Biochemist: The target is a bacterial methylmalonyl-CoA epimerase: MIKRVDHLGVAVPDLDGAVEVWRDVLGLELEGYETVADQGVRVAKLKAGDDIIELLEPMSADSPIAKFLGKRGAGMHHLCLEVDDLESTLARFKERGLALIDEVPRIGAGGHRIAFVHPRSTGGVLVELSELAS

The starting nanobody, numbered sequentially along its chain, is: EVQLQASGGGFVQPGGSLRLSCAASGADVDDGLIGWFRQAPGKEREFVSAIKYFPIVVHYYADSVKGRFTISRDNSKNTVYLQMNSLRAEDTATYYCAWTRGFRPTGDWDYWGQGTQVTVSS

Backbone model:
């Protein structure tokens, strides 16, 4: 079952410049930086209270974030939803005919179990499912 | 239409390594999967590995090659590599590069390259 929004991912061409806006102008708290090597992305995590915004900068032209920026410009890249049981959620979504990029869980950058739903099933939104940390 | 050029096959001793290359060209190549299949004489063609690039990078491996083979994609040049380590006699086959518009490595693939021979023998 989906429990909450875990974070929003925002694609940006320049991470430092974006952090100046989101932290210094919008007033969000910078929690830290992370590299997601398998996606070729540098990430800045910012908090708005309990909610997280992840700013995503491509590390090279090879990153799918670079292609996203070229096709769509800077903007919202994905929505991550926290679930309590990833396997049962994926099984239910598969039975209901959603286009699952991942039919079984895999390990994401933070060590969490994750899976992606293809945007064609959700009106153009790349949806990440992340299993609750216990 | 997608065009695929595979290269890098050869002879190698058991335990050795080879790196295969697949150069892909065509409209919307990035929107599908590039993958590797292999076929030994007298056997059916079998899936080896695939990579999805967009909207996120996903790597797929057959169980028989997991931990030994690594699929990767080169910067900006729609070129995919299959690094094959710890090669065994049963890896001997013709290796084919293929492309599909699908979002997972299932079903029939849309375009196929010419094969490259890998022979693992003492």
């Amino acid at each position: 079952m989906i429990k909450r929004v875990d974070h929003l991912g925002v694609a940006v061409p320049d991470l430092d410049g974006a952090v100046e806006v989101w932290r210094d102008v919008l007033g969000l708290e910078l929690e830290g930086y992370e590299t997601v090597a398998d996606q070729g992305v540098r990430v800045a995590k910012l908090k708005a209270g309990d909610d997280i915004i992840e700013l995503l900068e491509p590390m090279s032209a090879d990153s799918p974030i670079a292609k996203f920026l070229g096709k769509r410009g800077a903007g919202m890249h994905h929505l991550c939803l926290e679930v309590d049981d990833l396997e049962s959620t994926l099984a239910r979504f598969k039975e209901r005919g959603l286009a699952l990029i991942d039919e079984v869980p895999r390990i994401g950058a933070g060590g969490h179990r994750i899976a992606f739903v293809h945007p064609r099933s959700t009106g153009g939104v790349l949806v990440e499912l992340s299993e609750l940390a216990s | 239409e997608v065009q695929l050029q595979a290269s890098g096959g050869g002879f190698v001793q058991p335990g050795g390594s080879l790196r295969l290359s697949c150069a892909a060209s065509g409209a919307d190549v990035d929107d599908g999967l590039i993958g590797w299949f292999r076929q030994a004489p007298g056997k059916e063609r079998e899936f080896v590995s695939a990579i999805k690039y967009f909207p996120i990078v996903v790597h797929y491996y057959a169980d028989s090659v997991k931990g030994r083979f690594t699929i990767s994609r080169d910067n900006s040049k729609n070129t995919v590599y299959l690094q094959m380590n710890s090669l065994r006699a049963e890896d001997t086959a013709t290796y084919y590069c293929a492309w599909t518009r699908g979002f997972r490595p299932t079903g029939d693939w849309d375009y196929w390259g010419q094969g490259t021979q890998v022979t693992v023998s003492s």

Structural biologist: Every structure and outcome here is a computed prediction, with no binding measurements behind it.

Biochemist: Is the candidate with D30L and Y53R a stronger binder than the starting baseline?

Structural biologist: No, it is predicted to be far weaker. In the baseline, CDR1's Asp30 forms a salt bridge with target Lys67, while CDR2's Tyr53 hydrogen-bonds to the backbone of target Asp62 and Ser63. Leucine removes a favorable charge and arginine could repel Lys67, but the variant has no reliable placement to check either idea.

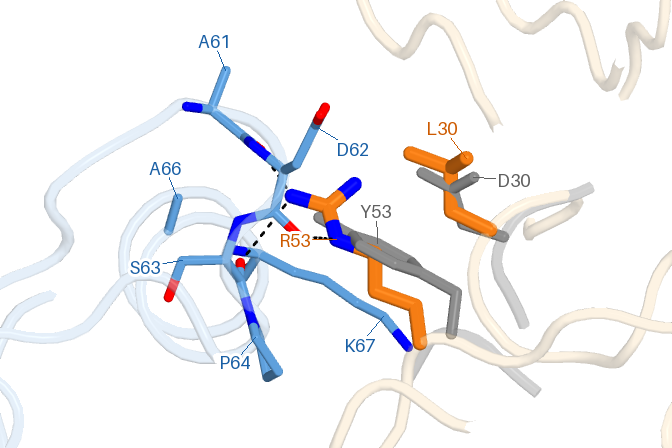
D30L and Y53R near target Asp62, Ser63 and Lys67, with old side chains gray, new ones orange and target residues blue. Only one of the repeated predictions is pictured each time, with dashes for its possible hydrogen bonds; the description keeps to bonds found in a majority of the models.

Biochemist: Does the binder do worse with Y53F and F54Y, both in CDR2?

Structural biologist: No, it is predicted to bind better, and this becomes the baseline. Phe53 gives up the tyrosine's hydrogen bonds and only grazes target Pro64. Tyr54 keeps the old ring's packing against target Pro64, Lys67 and Phe68, and adds Lys71. That longer reach may help, though the mutations can't be judged separately.

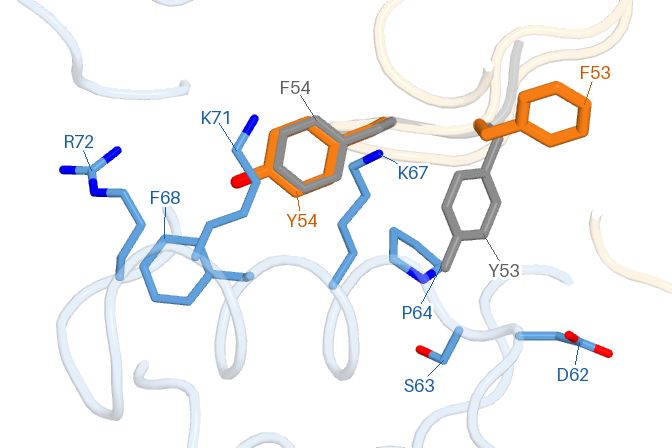
Y53F and F54Y beside target Pro64, Lys67, Phe68 and Lys71.

Biochemist: How do D31T and F103S alter recognition of the target?

Structural biologist: Predicted recognition worsens sharply, leaving no trustworthy pose. The binder's Asp31 pairs with target Lys67 and Lys71, and CDR3's Phe103 rests against target Ala99, Leu100, His118 and Arg120. Threonine has no charge and serine little hydrophobic surface, so two anchors probably go at once.

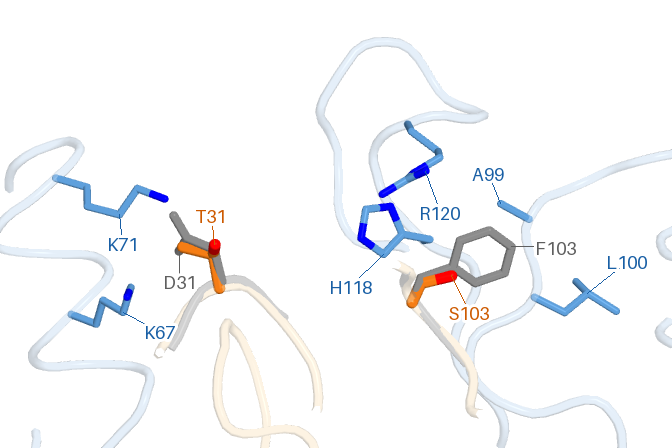
D31T and F103S laid onto the earlier pose, near target Lys67, Lys71, Ala99 and His118.

Biochemist: Are Y54D and V57R an upgrade for binding?

Structural biologist: No, a large predicted downgrade, with no convincing docking. The binder's Tyr54 and Val57 both lie against target Pro64, and the tyrosine also meets Phe68. Charged replacements presumably suit that nonpolar surface poorly, even with target lysines near the aspartate.

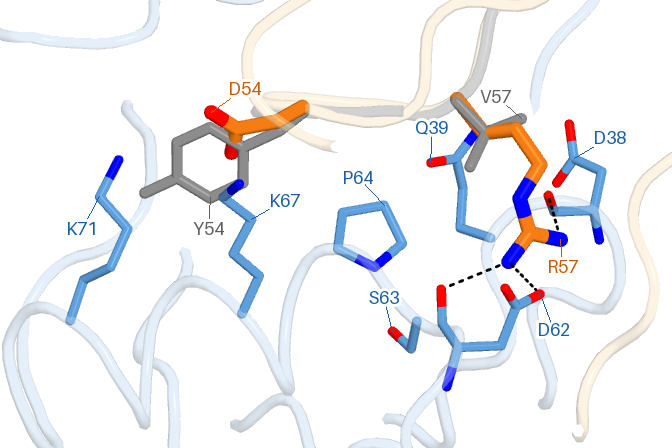
Y54D and V57R near target Gln39, Pro64, Lys67 and Lys71.

Biochemist: Does combining D31W with V58K give a stronger binder?

Structural biologist: No, a much weaker one in the prediction, again without a dependable pose. Tryptophan cannot make the binder's Asp31 salt bridges. CDR2's Val58 only brushes target Ile101, Asp102 and Arg106, so a lysine there would face both charges. Either mutation could be responsible.

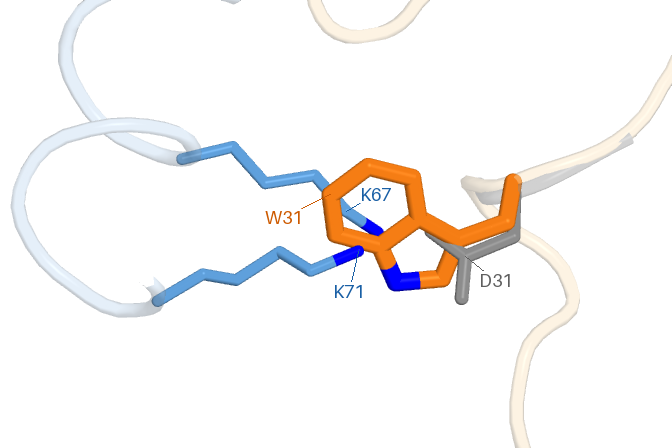
D31W laid onto the earlier pose, beside target Lys67 and Lys71.

Biochemist: Is binding worse after V57L and R104D?

Structural biologist: Yes, it is predicted to be worse. Leu57 keeps valine's backbone hydrogen bond to target Gln39 and its contact with Pro64. CDR3's Arg104, however, hydrogen-bonds to the backbone of target Leu100 and forms a salt bridge with Glu103. Aspartate loses both and puts negative charge beside that glutamate, the likelier cause.

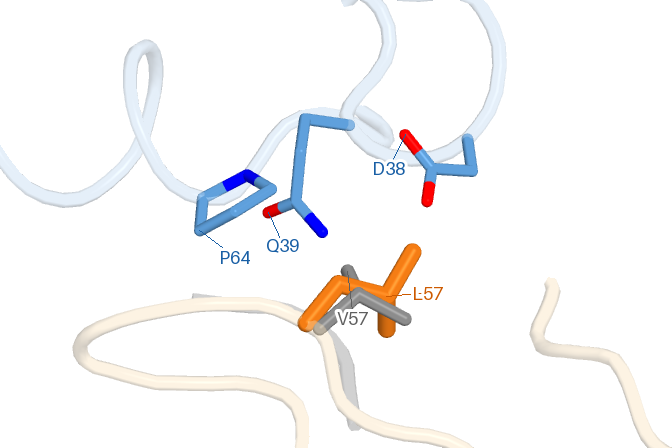
V57L beside target Asp38, Gln39 and Pro64.

Biochemist: What do F53Y and V58R do to recognition?

Structural biologist: It is essentially unchanged in the prediction, so the baseline stays. Tyr53 regains its hydrogen bonds to the backbone of target Asp62 and Ser63. Arg58 reaches further than valine and pairs with target Asp102, but sits near the like-charged Arg106. The binder's Pro55 and Tyr60 also lose hydrogen bonds, so gains and losses may cancel.

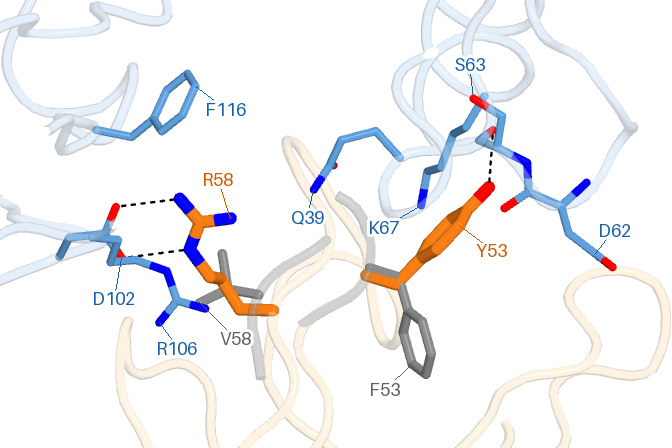
F53Y and V58R near target Asp62, Ser63, Asp102 and Arg106.

Biochemist: Would D30P with V57A be an upgrade?

Structural biologist: No, it's a predicted downgrade. Pro30 still touches target Lys67 but cannot form aspartate's salt bridge. Ala57 keeps valine's contacts with target Gln39 and Pro64, using less surface. The missing charge, the smaller side chain or a hydrogen bond lost at binder Tyr60 could each contribute.

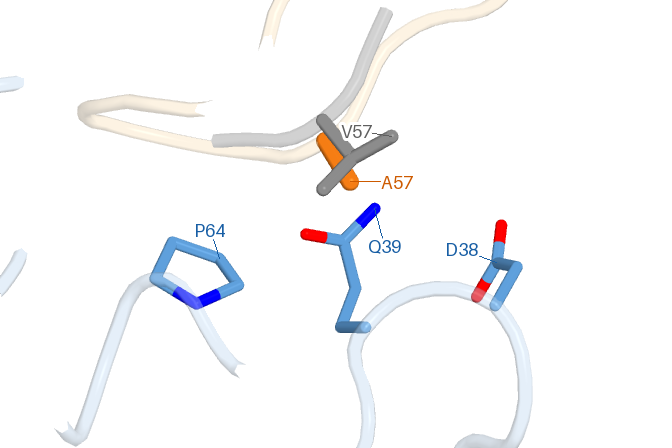
V57A beside target Asp38, Gln39 and Pro64.

Biochemist: Is the V57L and V58Y candidate stronger than the baseline?

Structural biologist: Yes, it is predicted to be stronger, and both mutations carry forward. Leu57 holds the same contacts as valine. Where Val58 hardly reaches the target, Tyr58 lies against Ile101, Asp102, Arg106 and Phe116, hydrogen-bonding to the two charged residues. A neutral ring with a hydroxyl plausibly suits this mixed surface, although its effect isn't isolated.

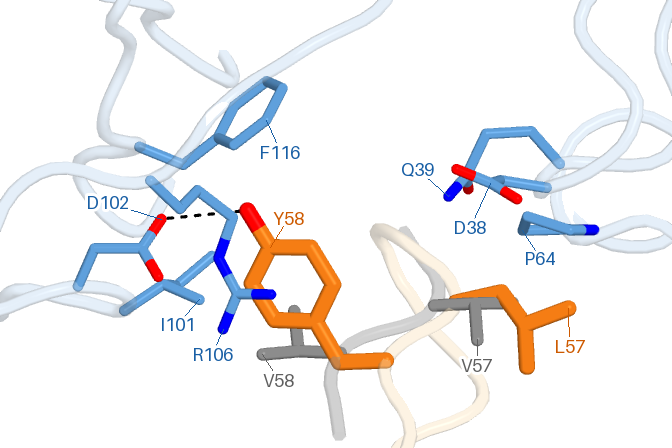
V57L and V58Y near target Gln39, Pro64, Ile101, Asp102, Arg106 and Phe116.

Biochemist: Does the binder fare worse with Y58D and R101G?

Structural biologist: Yes, its predicted binding is far worse. Asp58 gains a salt bridge with target Arg106, but sits near Asp102 and gives up the ring's packing. In CDR3, Gly101 loses arginine's faint contact with target Arg120 and may loosen the loop. The new salt bridge apparently cannot cover those costs.

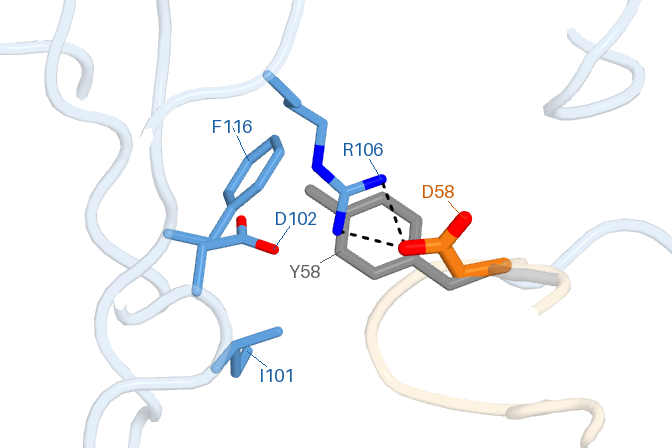
Y58D among target Ile101, Asp102, Arg106 and Phe116.

Biochemist: How does recognition change with Y58I and F103L?

Structural biologist: It improves in the prediction, making this the new baseline. Ile58 retains only the tyrosine's packing against target Arg106. Leu103 stays on target Ala99 and His118 but drops phenylalanine's contact with Arg120. Smaller hydrophobic side chains might fit more comfortably, but the contacts themselves don't explain the gain.

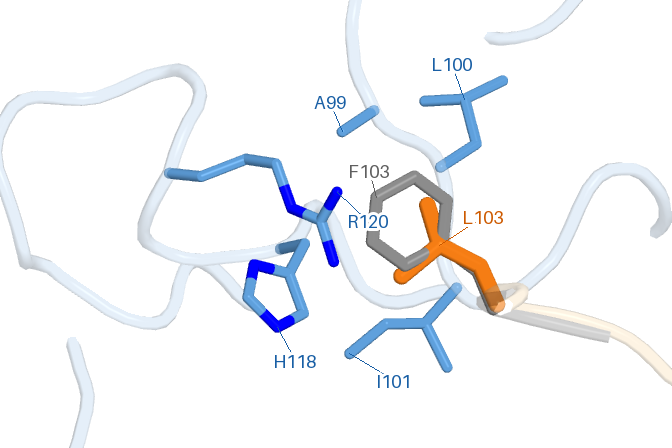
F103L near target Ala99, His118 and Arg120.

Biochemist: Do R104K and D110E, both in CDR3, amount to an upgrade?

Structural biologist: No, they are a predicted downgrade. Lys104 preserves the salt bridge to target Glu103 but loses arginine's hydrogen bond to the Leu100 backbone and its packing on Ile101. Binder position 110 makes no lasting contact either way. This suggests that arginine's broad guanidinium group supplies more than charge.

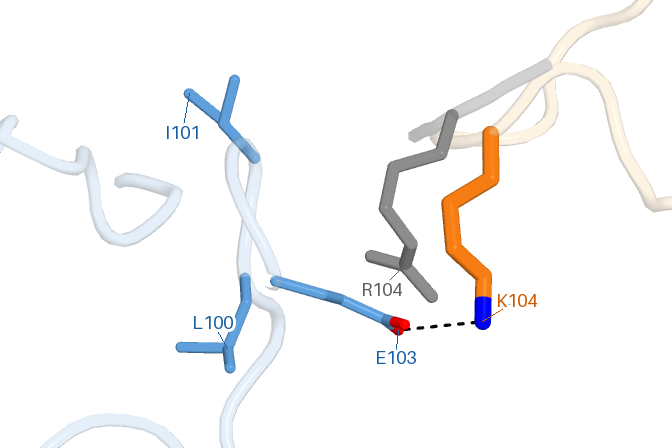
R104K beside target Leu100, Ile101 and Glu103.

Biochemist: Is a candidate with K52L and T106G stronger?

Structural biologist: No, it is predicted to be about equivalent, and isn't kept. CDR2's Leu52 leans on target Ile101 as lysine does, suggesting that contact needs only a hydrocarbon chain. CDR3's position 106 has no stable contact before or after. Meanwhile, binder Asp31 trades target Lys71 for Arg120 as its salt-bridge partner.

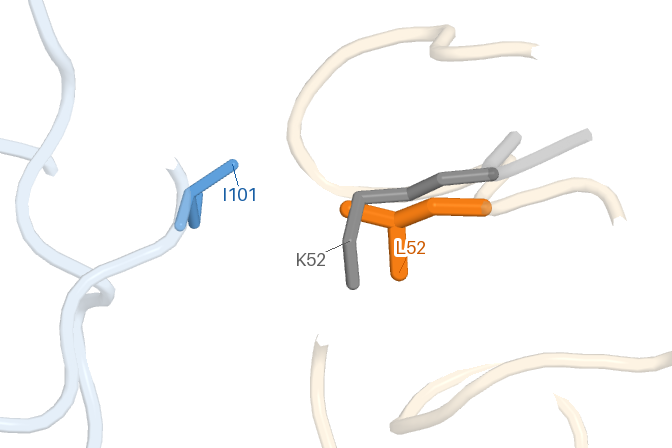
K52L beside target Ile101.

Biochemist: Is binding worse when I34M accompanies R104K?

Structural biologist: Yes, worse in the prediction. CDR1's position 34 has no regular target contact as either residue. Lys104 again keeps target Glu103 while letting go of Leu100 and Ile101. The same loss alongside two different partner mutations strengthens the case for arginine, though lysine never appears alone.

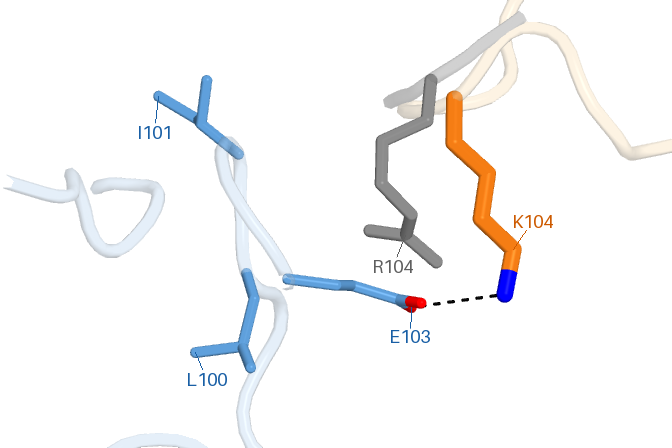
R104K near target Leu100, Ile101 and Glu103.

Biochemist: How do Y54W and R104Y affect recognition?

Structural biologist: Predicted recognition deteriorates greatly, and no credible pose emerges. Tryptophan may be too bulky where binder Tyr54 fits against target Lys67, Phe68 and Lys71. Tyrosine at 104 cannot reproduce arginine's salt bridge to target Glu103. I can't divide the damage between them.

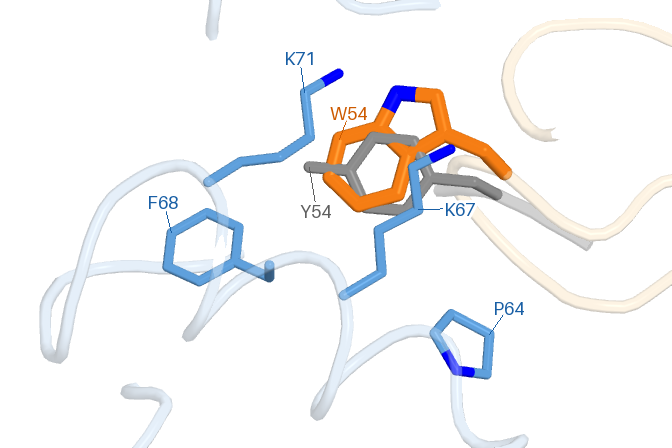
Y54W beside target Lys67, Phe68 and Lys71.

Biochemist: Is L57G with I58M an upgrade?

Structural biologist: No, a downgrade is predicted. Gly57 keeps the backbone hydrogen bond to target Gln39, which needs no side chain, but loses leucine's contact with Pro64. Met58 adds target Ile101 to isoleucine's contact with Arg106. Lost packing and a floppier CDR2 may outweigh that, and binder Asp31 also loses its bridge to target Lys71.

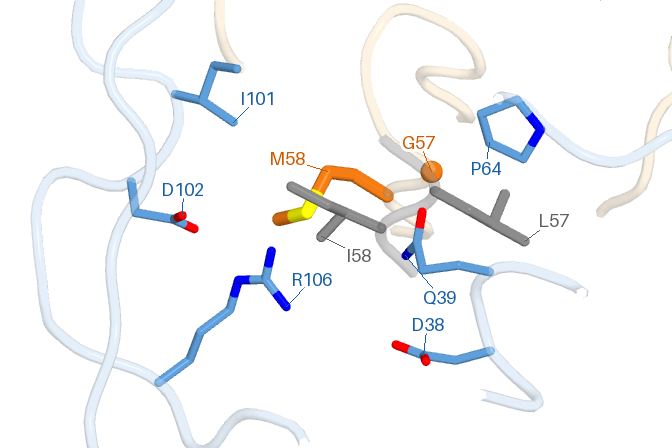
L57G and I58M near target Gln39, Pro64, Ile101 and Arg106.

Biochemist: Do I56L and L103F make a stronger binder?

Structural biologist: No, it is predicted to be far weaker. CDR2's Leu56 adds target Ile101 and Leu126 to isoleucine's contact with Phe116, and Phe103 regains target Arg120. Those extra contacts don't explain the drop. Binder Pro55 does lose its backbone hydrogen bond to target His77, so leucine's different branching may shift the loop.

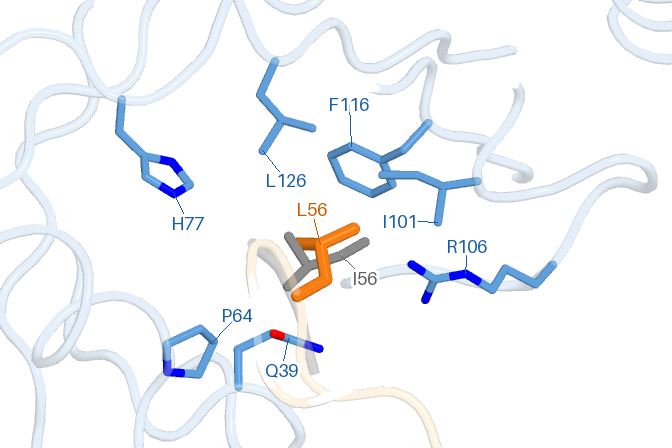
I56L near target His77, Ile101, Phe116 and Leu126.

Biochemist: Which design comes out best overall?

Structural biologist: The baseline carrying Y53F, F54Y, V57L, V58I and F103L. It is predicted to bind far better than the start, with moderate confidence in its interface. Its sequence is: EVQLQASGGGFVQPGGSLRLSCAASGADVDDGLIGWFRQAPGKEREFVSAIKFYPILIHYYADSVKGRFTISRDNSKNTVYLQMNSLRAEDTATYYCAWTRGLRPTGDWDYWGQGTQVTVSS

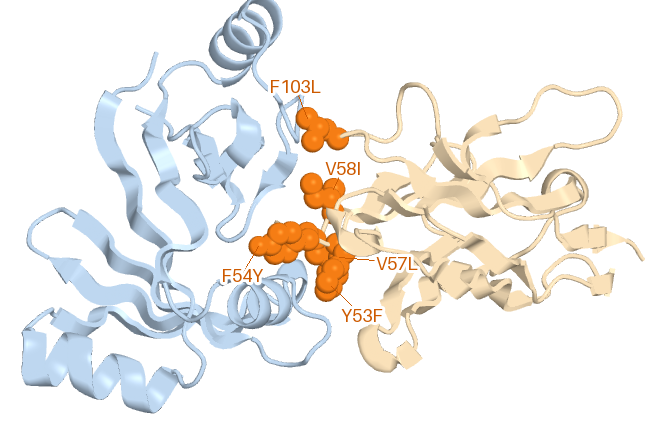
The final complex, with the target pale blue, the binder pale orange and side chains that differ from the start as orange spheres.

Biochemist: What does this target want from a binder?

Structural biologist: The predictions favor a largely hydrophobic CDR2. That means aromatic rings at 53 and 54 against the target's Pro64, Lys67 and Phe68 region, Pro55 bonding through its backbone to target His77, and Ile56 on target Phe116. Position 57 suits leucine or valine against target Pro64, and 58 an uncharged side chain, isoleucine or tyrosine, against target Arg106.

Around that core, they favor aspartates at 30 and 31 facing target Lys67 and Lys71, leucine at 103 on target Ala99 and His118, and Arg104 linking the target's Leu100 backbone and Glu103.

They disfavor removing those charges, even trading Arg104 for lysine, as well as shrinking 57 or putting aspartate at 54 or 58. Because the mutations come in pairs, each preference is an inference, and more contacts alone don't guarantee better predicted binding.